The starting design was a 115-residue nanobody set against a KTSC domain-containing protein from Sphingobacteriales.

Target sequence: MPSAVIKSYRYDGDTQIFEVVYHSGKVYHYLNVPESEYRLFKATMVKGIWFNRHIKNKYAFKEVTPGLNQTDLFTT

Starting nanobody: QLQLVESGGGLVQAGGSMRLSCAASRNIRYLYMGWHRQAPGKQRELVAKIDDDGTDYADSVKGRFTISRDNTKNTVYLQMNSLKVEDTAVYYCAALRLITKEVYWGQGTQVTVSS

Predicted structure:
């Protein structure tokens, strides 16, 4: 399979969820990712390669539907 | 799970200043944080928000109010300057965990601006 290109990402240390948005529009949550692992990902110059080697094959994941429900409370 | 506690409200004369604090029971590093207010007879409105990308304000408070946060203290602040009677409201701290879409509210603190 060709490697998908990461468009954007988000990490939440309280939930240990690493969210990745691909240019295809697909969104994945990688689960139980320690903050130390996320920090190494942030620090690398080759994020796609590093992610495929260290996150994609190591942690459980699920595809999620992007949602906007609660962000309206923070829109001026 | 997340508790938000507002403090710093009270009575202040028009033209005065007041600082609200919102202490969170857990790490706020990954949260969108904001202040809402509800004046008598009006709907609750967003006053200010802060996230990793920056801050934003309702037009009615721009230039007078400043939101800030201290992640080491898990606290968000609202500095309110040049207060007007129209700023009288209950002020609520709010947090959004975007990744799970969970929203948390404080109990509110009353701000009363007298002329």
């Amino acid at each position: 399979m060709p490697s998908a290109v990461i468009k954007s990402y988000r990490y939440d240390g309280d939930t240990q969820i690493f969210e990745v948005v691909y240019h295809s529009g697909k969104v994945y949550h990688y689960l139980n990712v320690p903050e130390s692992e996320y920090r190494l990902f942030k620090a690398t110059m080759v994020k796609g390669i590093w992610f495929n080697r260290h996150i994609k094959n190591k942690y459980a994941f699920k595809e999620v539907t992007p949602g906007l429900n609660q962000t309206d409370l923070f829109t001026t | 799970q997340l508790q938000l506690v507002e403090s710093g409200g009270g009575l202040v004369q028009a033209g005065g200043s007041m600082r609200l604090s919102c202490a969170a029971s857990r790490n706020i590093r990954y949260l969108y944080m904001g202040w809402h207010r509800q004046a008598p007879g009006k709907q609750r409105e967003l006053v200010a928000k802060i996230d990793d990308d920056g801050t934003d304000y309702a037009d009615s408070v721009k230039g007078r109010f400043t939101i800030s946060r201290d992640n080491t203290k898990n606290t968000v602040y609202l500095q309110m300057n040049s207060l007007k009677v129209e700023d009288t409201a209950v002020y609520y701290c709010a947090a959004l965990r975007l990744i799970t879409k969970e929203v948390y509210w404080g109990q509110g603190t009353q701000v009363t601006v007298s002329s």

Every structure and every effect on binding described here was computed, not measured. Residues are numbered sequentially along each chain, without an antibody numbering scheme.

The nanobody covered two main patches. At an acidic one, its CDR1 residues Arg29 and Tyr30 met target Glu35, while Arg97 in CDR3 formed salt bridges with target Asp12 and Asp14. At the other, Phe74 in the target's C-terminal tail lay among binder Tyr32, Leu46, Lys49, Ala94 and Leu96.

## Step 1: D56T

The CDR2 substitution D56T scored level with the starting design and was not kept. Binder Asp56 had rested against target Thr76 and hydrogen-bonded to it, whereas threonine only grazed it. A new hydrogen bond from binder Lys49 to the backbone of target Phe74 may have offset the loss.

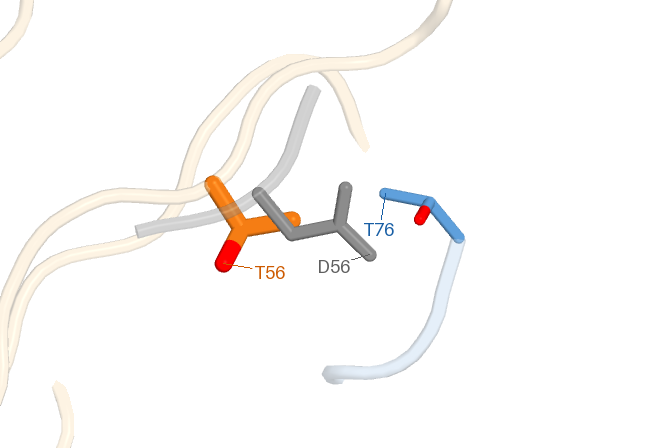
D56T beside target Thr76, with the old side chain in gray, the new one in orange and the target in blue. Only one of the repeated predictions is pictured each time, with dashes for its possible hydrogen bonds; the description keeps to bonds found in a majority of the models.

## Step 2: Y30R and R97Y

Together, Y30R and R97Y underperformed the starting design in silico. Binder Tyr30 had lain along target Tyr11, Asp12 and Gly13, and binder Arg97 had paired with the aspartates there. The variant could not be placed reliably, so its contacts are unknown, although removing a positive charge from that acidic patch was a plausible cost.

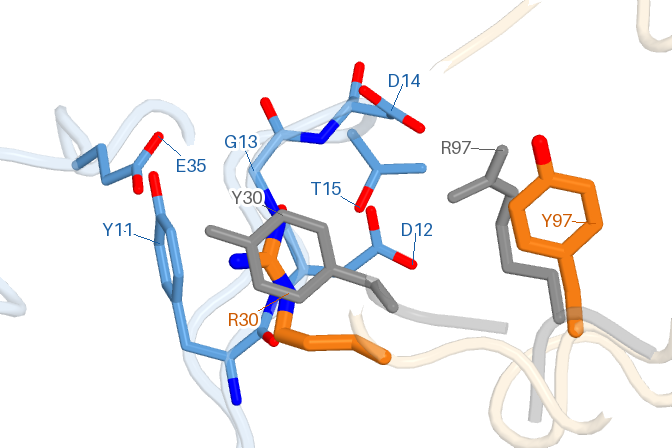
Y30R and R97Y laid onto the earlier pose, near target Tyr11, Asp12, Asp14 and Glu35.

## Step 3: Y30N and Y32F

Y30N with Y32F left predicted binding about unchanged, and the starting design stayed. The smaller Asn30 touched target Asp12 but gave up Tyr11, Gly13 and the hydrogen bond to Glu35, while binder Arg97 lost its packing against target Asp14. Binder Phe32 met target Phe74 as tyrosine had, suggesting that the hydroxyl was dispensable.

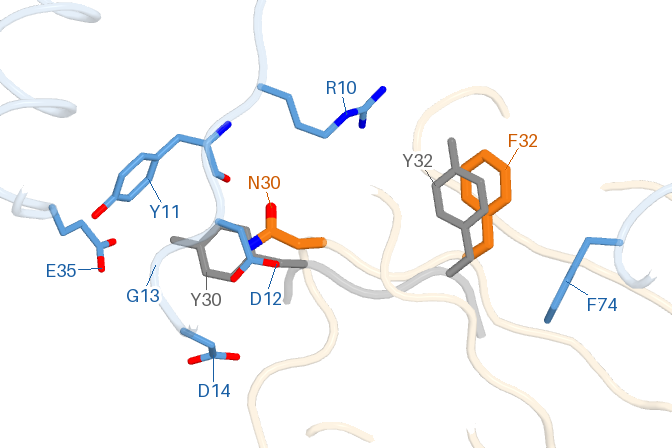
Y30N and Y32F with target Tyr11, Asp12, Glu35 and Phe74.

## Step 4: Y30I and G34W

The pair Y30I and G34W scored below the starting design. No dependable binding arrangement emerged. Isoleucine could not supply Tyr30's hydrogen bond to target Glu35, and tryptophan may have crowded target Phe74, which binder Gly34 had only brushed. The two effects could not be separated.

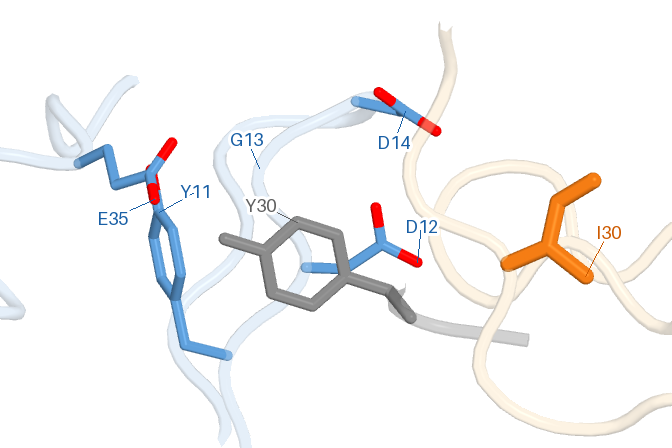
Y30I laid onto the earlier pose, beside target Tyr11 to Asp14 and Glu35.

## Step 5: R29D and K101Y

R29D and K101Y were predicted to strengthen binding, and this variant became the best design so far. Binder Arg29 had formed a salt bridge with target Glu35 but also sat near the like charge of target Arg39; Asp29 made no lasting contact. Binder Lys101 had skimmed target Gly67, Leu68 and Gln70, and Tyr101 skimmed only Gln70.

Elsewhere, binder Arg26 and the Asn27 backbone engaged target Asp14, and binder Tyr30 left target Tyr11 and hydrogen-bonded to the Gly13 backbone. Binder Arg97 lost some packing. Relief of repulsion or the resettling of CDR1 may have helped, but neither substitution can be credited alone.

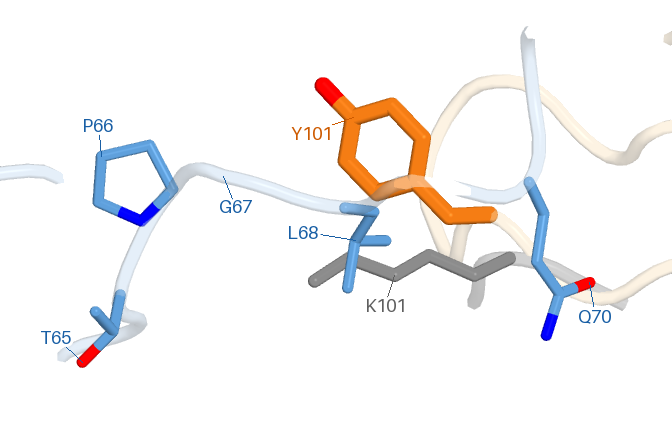
K101Y beside target Thr65 to Leu68 and Gln70.

## Step 6: Y32F and G34W

Combining Y32F with G34W gave a variant that underperformed the best design so far in silico. Both original residues had lightly touched target Phe74, and the variant's placement was uncertain. Since Y32F had been tolerated in step 3 and both G34W variants fared poorly, tryptophan's bulk was the likelier cause.

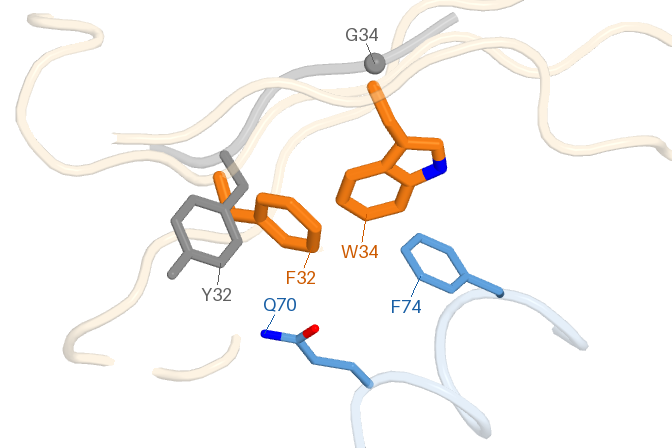
Y32F and G34W near target Gln70 and Phe74.

## Step 7: Y30M and V103A

Y30M and V103A were predicted to weaken binding and were dropped. Binder Tyr30 had covered target Asp12, Gly13 and Asp14, while binder Val103 had leaned on target Gln70 and Leu73. The new contacts could not be modelled with confidence. Losing the aromatic ring, shrinking the valine or both could have loosened the fit.

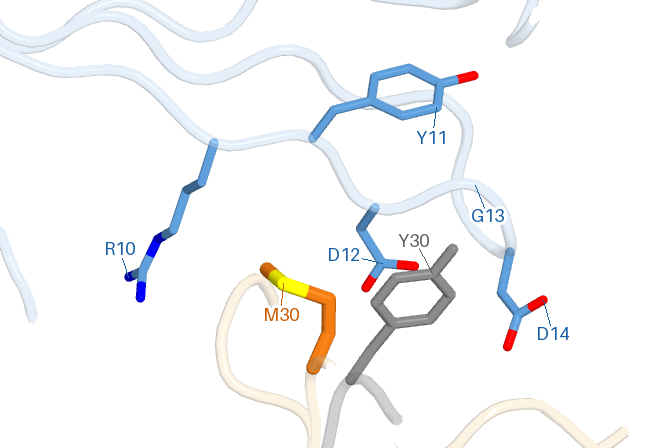
Y30M beside target Arg10 to Asp14.

## Step 8: T100N

On its own, T100N outperformed the best design so far in silico and was carried forward. Local contacts did not explain why: binder Thr100 had scarcely reached target Ile17, and Asn100 had no consistent partner.

The effect may have been indirect. Binder Tyr30 traded target Asp12 and the Gly13 hydrogen bond for Tyr11 and a hydrogen bond to Glu35. Binder Asn27 lost its backbone bond to target Asp14, and binder Asp29 came near the like-charged Glu35.

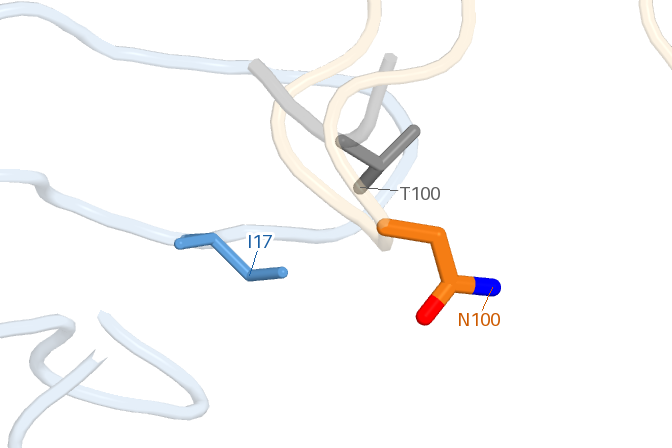
T100N near target Ile17.

## Step 9: L96F and Y101D

With L96F and Y101D, the nanobody scored below the best design so far. Binder Leu96 had contacted target Phe74, and the larger Phe96 added Arg10, Gln70 and Thr71. Binder Tyr101, however, had by now settled against target Glu19, His29, Val64 and Pro66, hydrogen-bonding to Glu19 and His29, whereas Asp101 merely brushed Gln70.

A short, negative side chain would suit the site beside Glu19 poorly. That loss probably outweighed both the added packing and a new salt bridge from binder Asp53 to target Lys42.

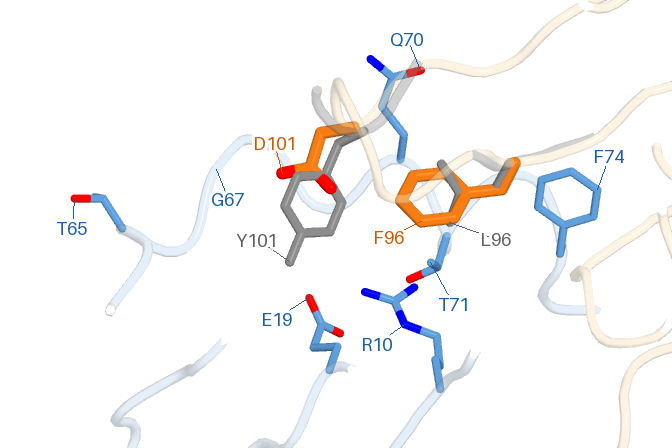
Y101D and L96F with target Arg10, Glu19, Gln70, Thr71 and Phe74.

## Step 10: L31H and M33F

L31H with M33F was predicted to weaken binding greatly. Binder Leu31 had rested on target Asp12, and binder Met33 had made only glancing contact with target Phe74. No trustworthy complex was found. Such modest contacts hardly explain so large a drop, and the substitutions may instead have disturbed the shape of CDR1.

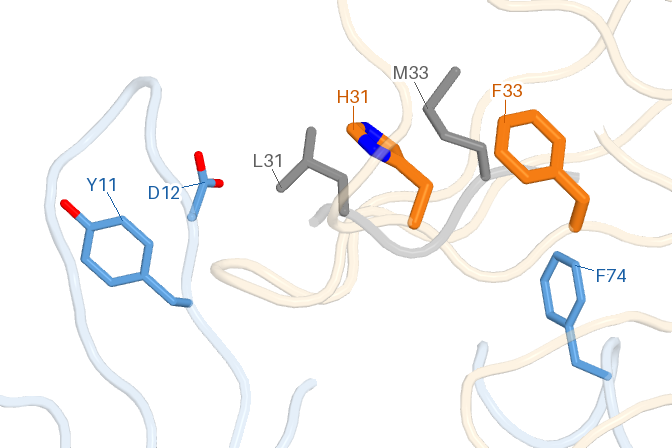
L31H and M33F near target Tyr11, Asp12 and Phe74.

## Step 11: Y32I and R97Y

The variant carrying Y32I and R97Y underperformed the best design so far in silico. Binder Ile32 preserved tyrosine's contacts with target Arg10 and Phe74. Binder Tyr97 lay against target Thr15, giving up the salt bridges to Asp12 and Asp14, and binder Leu98 lost contact with target Asp12 and Ile17. The missing charge was the likely cost, even though binder Arg26 picked up a salt bridge to Asp12.

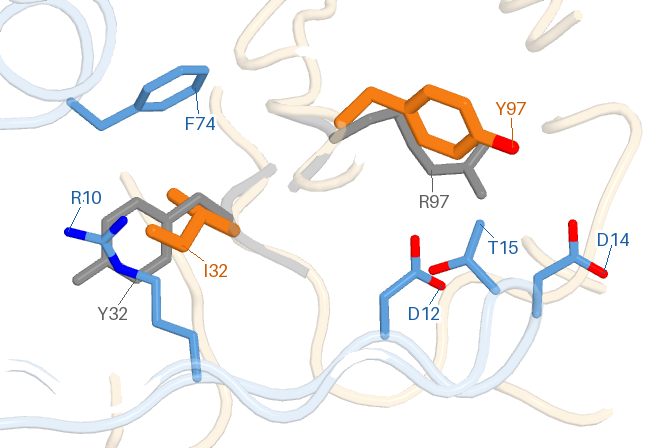
R97Y and Y32I with target Arg10, Asp12, Asp14, Thr15 and Phe74.

## Step 12: R26H and N27T

R26H and N27T together scored below the best design so far. Both binder positions still touched target Asp14, but the salt bridge made by Arg26 was gone. Histidine is mostly uncharged at neutral pH, so the result suggested that charge mattered here, though a cost from threonine could not be excluded.

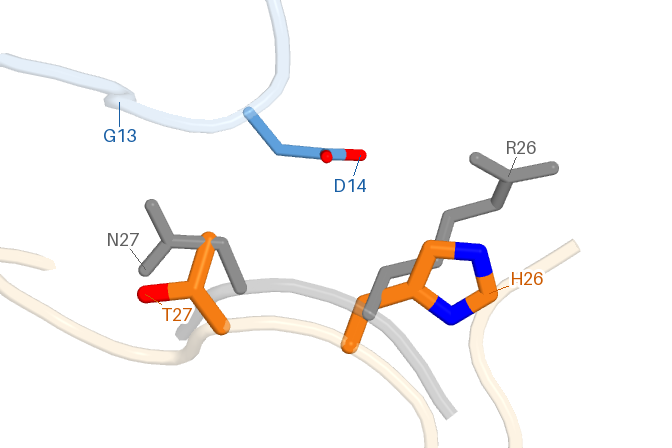
N27T and R26H beside target Gly13 and Asp14.

## Step 13: D29R and Y101K

D29R and Y101K, which restored two starting residues, scored far below the best design so far. The variant had no reliable position on the target. Arginine removed the like-charge pairing of binder Asp29 with target Glu35, but may have revived repulsion from target Arg39. Lysine lacked the ring and hydroxyl with which binder Tyr101 had engaged target Glu19 and His29, a loss that echoed step 9.

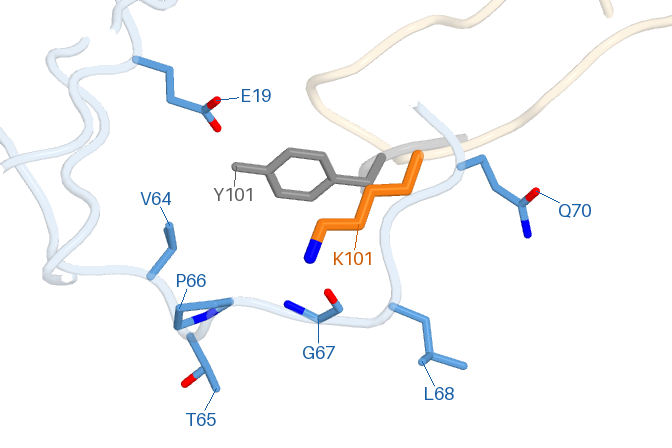
Y101K near target Glu19, Val64, Pro66 and Gln70.

## Step 14: Y30W

The single substitution Y30W was predicted to weaken binding and was not kept. Tryptophan retained the packing against target Tyr11, Glu35 and Tyr38 and added Asp12 and Gly13, but lost tyrosine's hydrogen bonds to Glu35 and Arg39. Binder Asp52 and Asp53 gained links to target Lys42, while binder Arg26 and Leu31 lost packing. In this arrangement, the hydrogen bonds and the fit of neighbouring residues seemed to matter more than a broader ring.

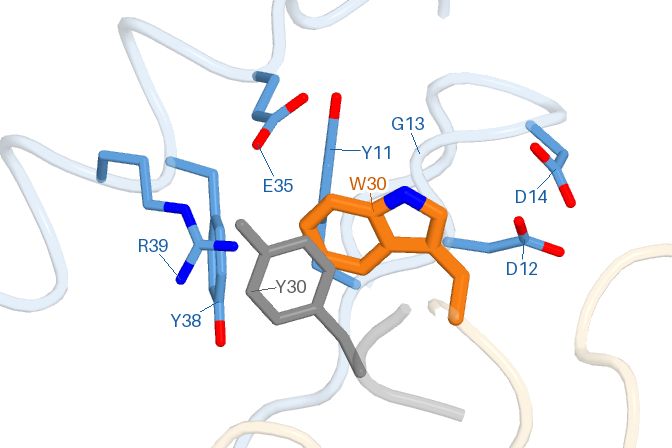
Y30W among target Tyr11, Asp12, Gly13, Glu35, Tyr38 and Arg39.

## Step 15: Y32I and E102G

Y32I paired with E102G outperformed the best design so far in silico, and both were kept. Binder Ile32 again met target Arg10 and Phe74 as tyrosine had, and binder Leu96 gained contact with target Thr71. Neither glutamate nor glycine at position 102 held on to the target, so the contacts explained little. Glycine may have let CDR3 settle differently, or isoleucine may have fitted better beside Phe74.

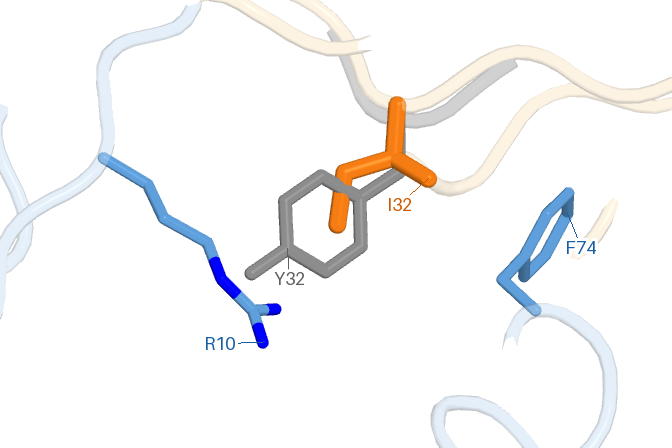
Y32I beside target Arg10 and Phe74.

## Step 16: Y57F and L96F

Adding Y57F and L96F was predicted to strengthen binding, and both were retained. Binder position 57 stayed at the fringe of target Thr76, and Phe96 met target Thr71 and Phe74 as leucine had. Binder Leu98 lost contact with target Asp12, and binder Tyr101 with target Val64. An aromatic ring may have filled the space beside Phe74 better, although L96F was never tested alone. The result also pointed to Y101D as the likelier liability in step 9.

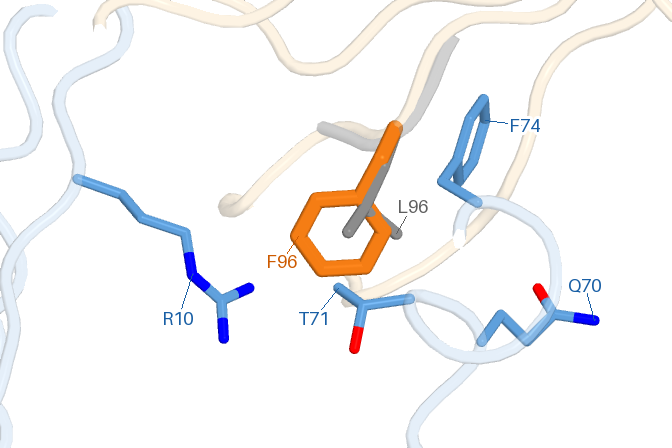
L96F with target Arg10, Gln70, Thr71 and Phe74.

## The final design and the target's preferences

The design from step 16 was the best overall. It carried R29D, Y32I, Y57F, L96F, T100N, K101Y and E102G, scored far above the starting design and had a confidently predicted interface.

Final nanobody: QLQLVESGGGLVQAGGSMRLSCAASRNIDYLIMGWHRQAPGKQRELVAKIDDDGTDFADSVKGRFTISRDNTKNTVYLQMNSLKVEDTAVYYCAAFRLINYGVYWGQGTQVTVSS

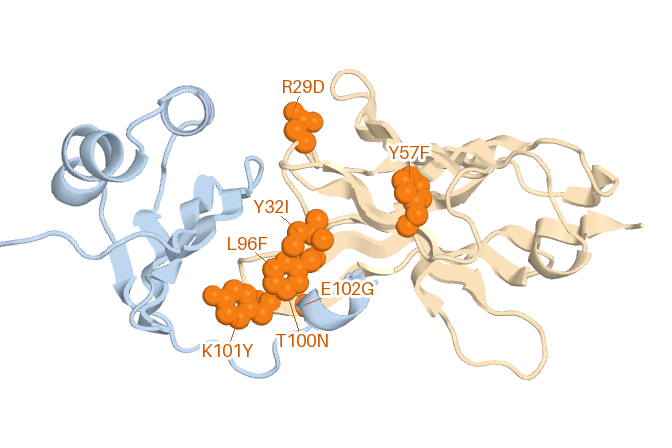
The whole final complex, with the target in pale blue, the binder in pale orange and the side chains that differ from the start as orange spheres.

The predictions favored a largely hydrophobic enclosure for target Phe74, built from binder Ile32, His36, Leu46, Lys49, Ala94, Phe96 and Val103. Position 32 accepted aromatic or branched side chains. At target Asp12 and Asp14 they favored positive charge, supplied by binder Arg26 and Arg97, with binder Leu98 and Ile99 covering nearby target Ile17. Binder Asp52 and Asp53 provided negative partners for target Lys42.

Tyrosine, which can both pack and hydrogen-bond, was favored at binder position 101, facing target Glu19 and His29. It also suited position 30, facing target Glu35 and Arg39, although asparagine had been tolerated there early on. Asn100, and possibly Gly102, appeared to help without holding the target directly.

The predictions argued against tryptophan at binder position 30. With less certainty, because the substitutions came in pairs, they also disfavored bulk at 34, loss of arginine at 26 or 97, a charged residue at 101, and the combinations L31H with M33F and Y30M with V103A.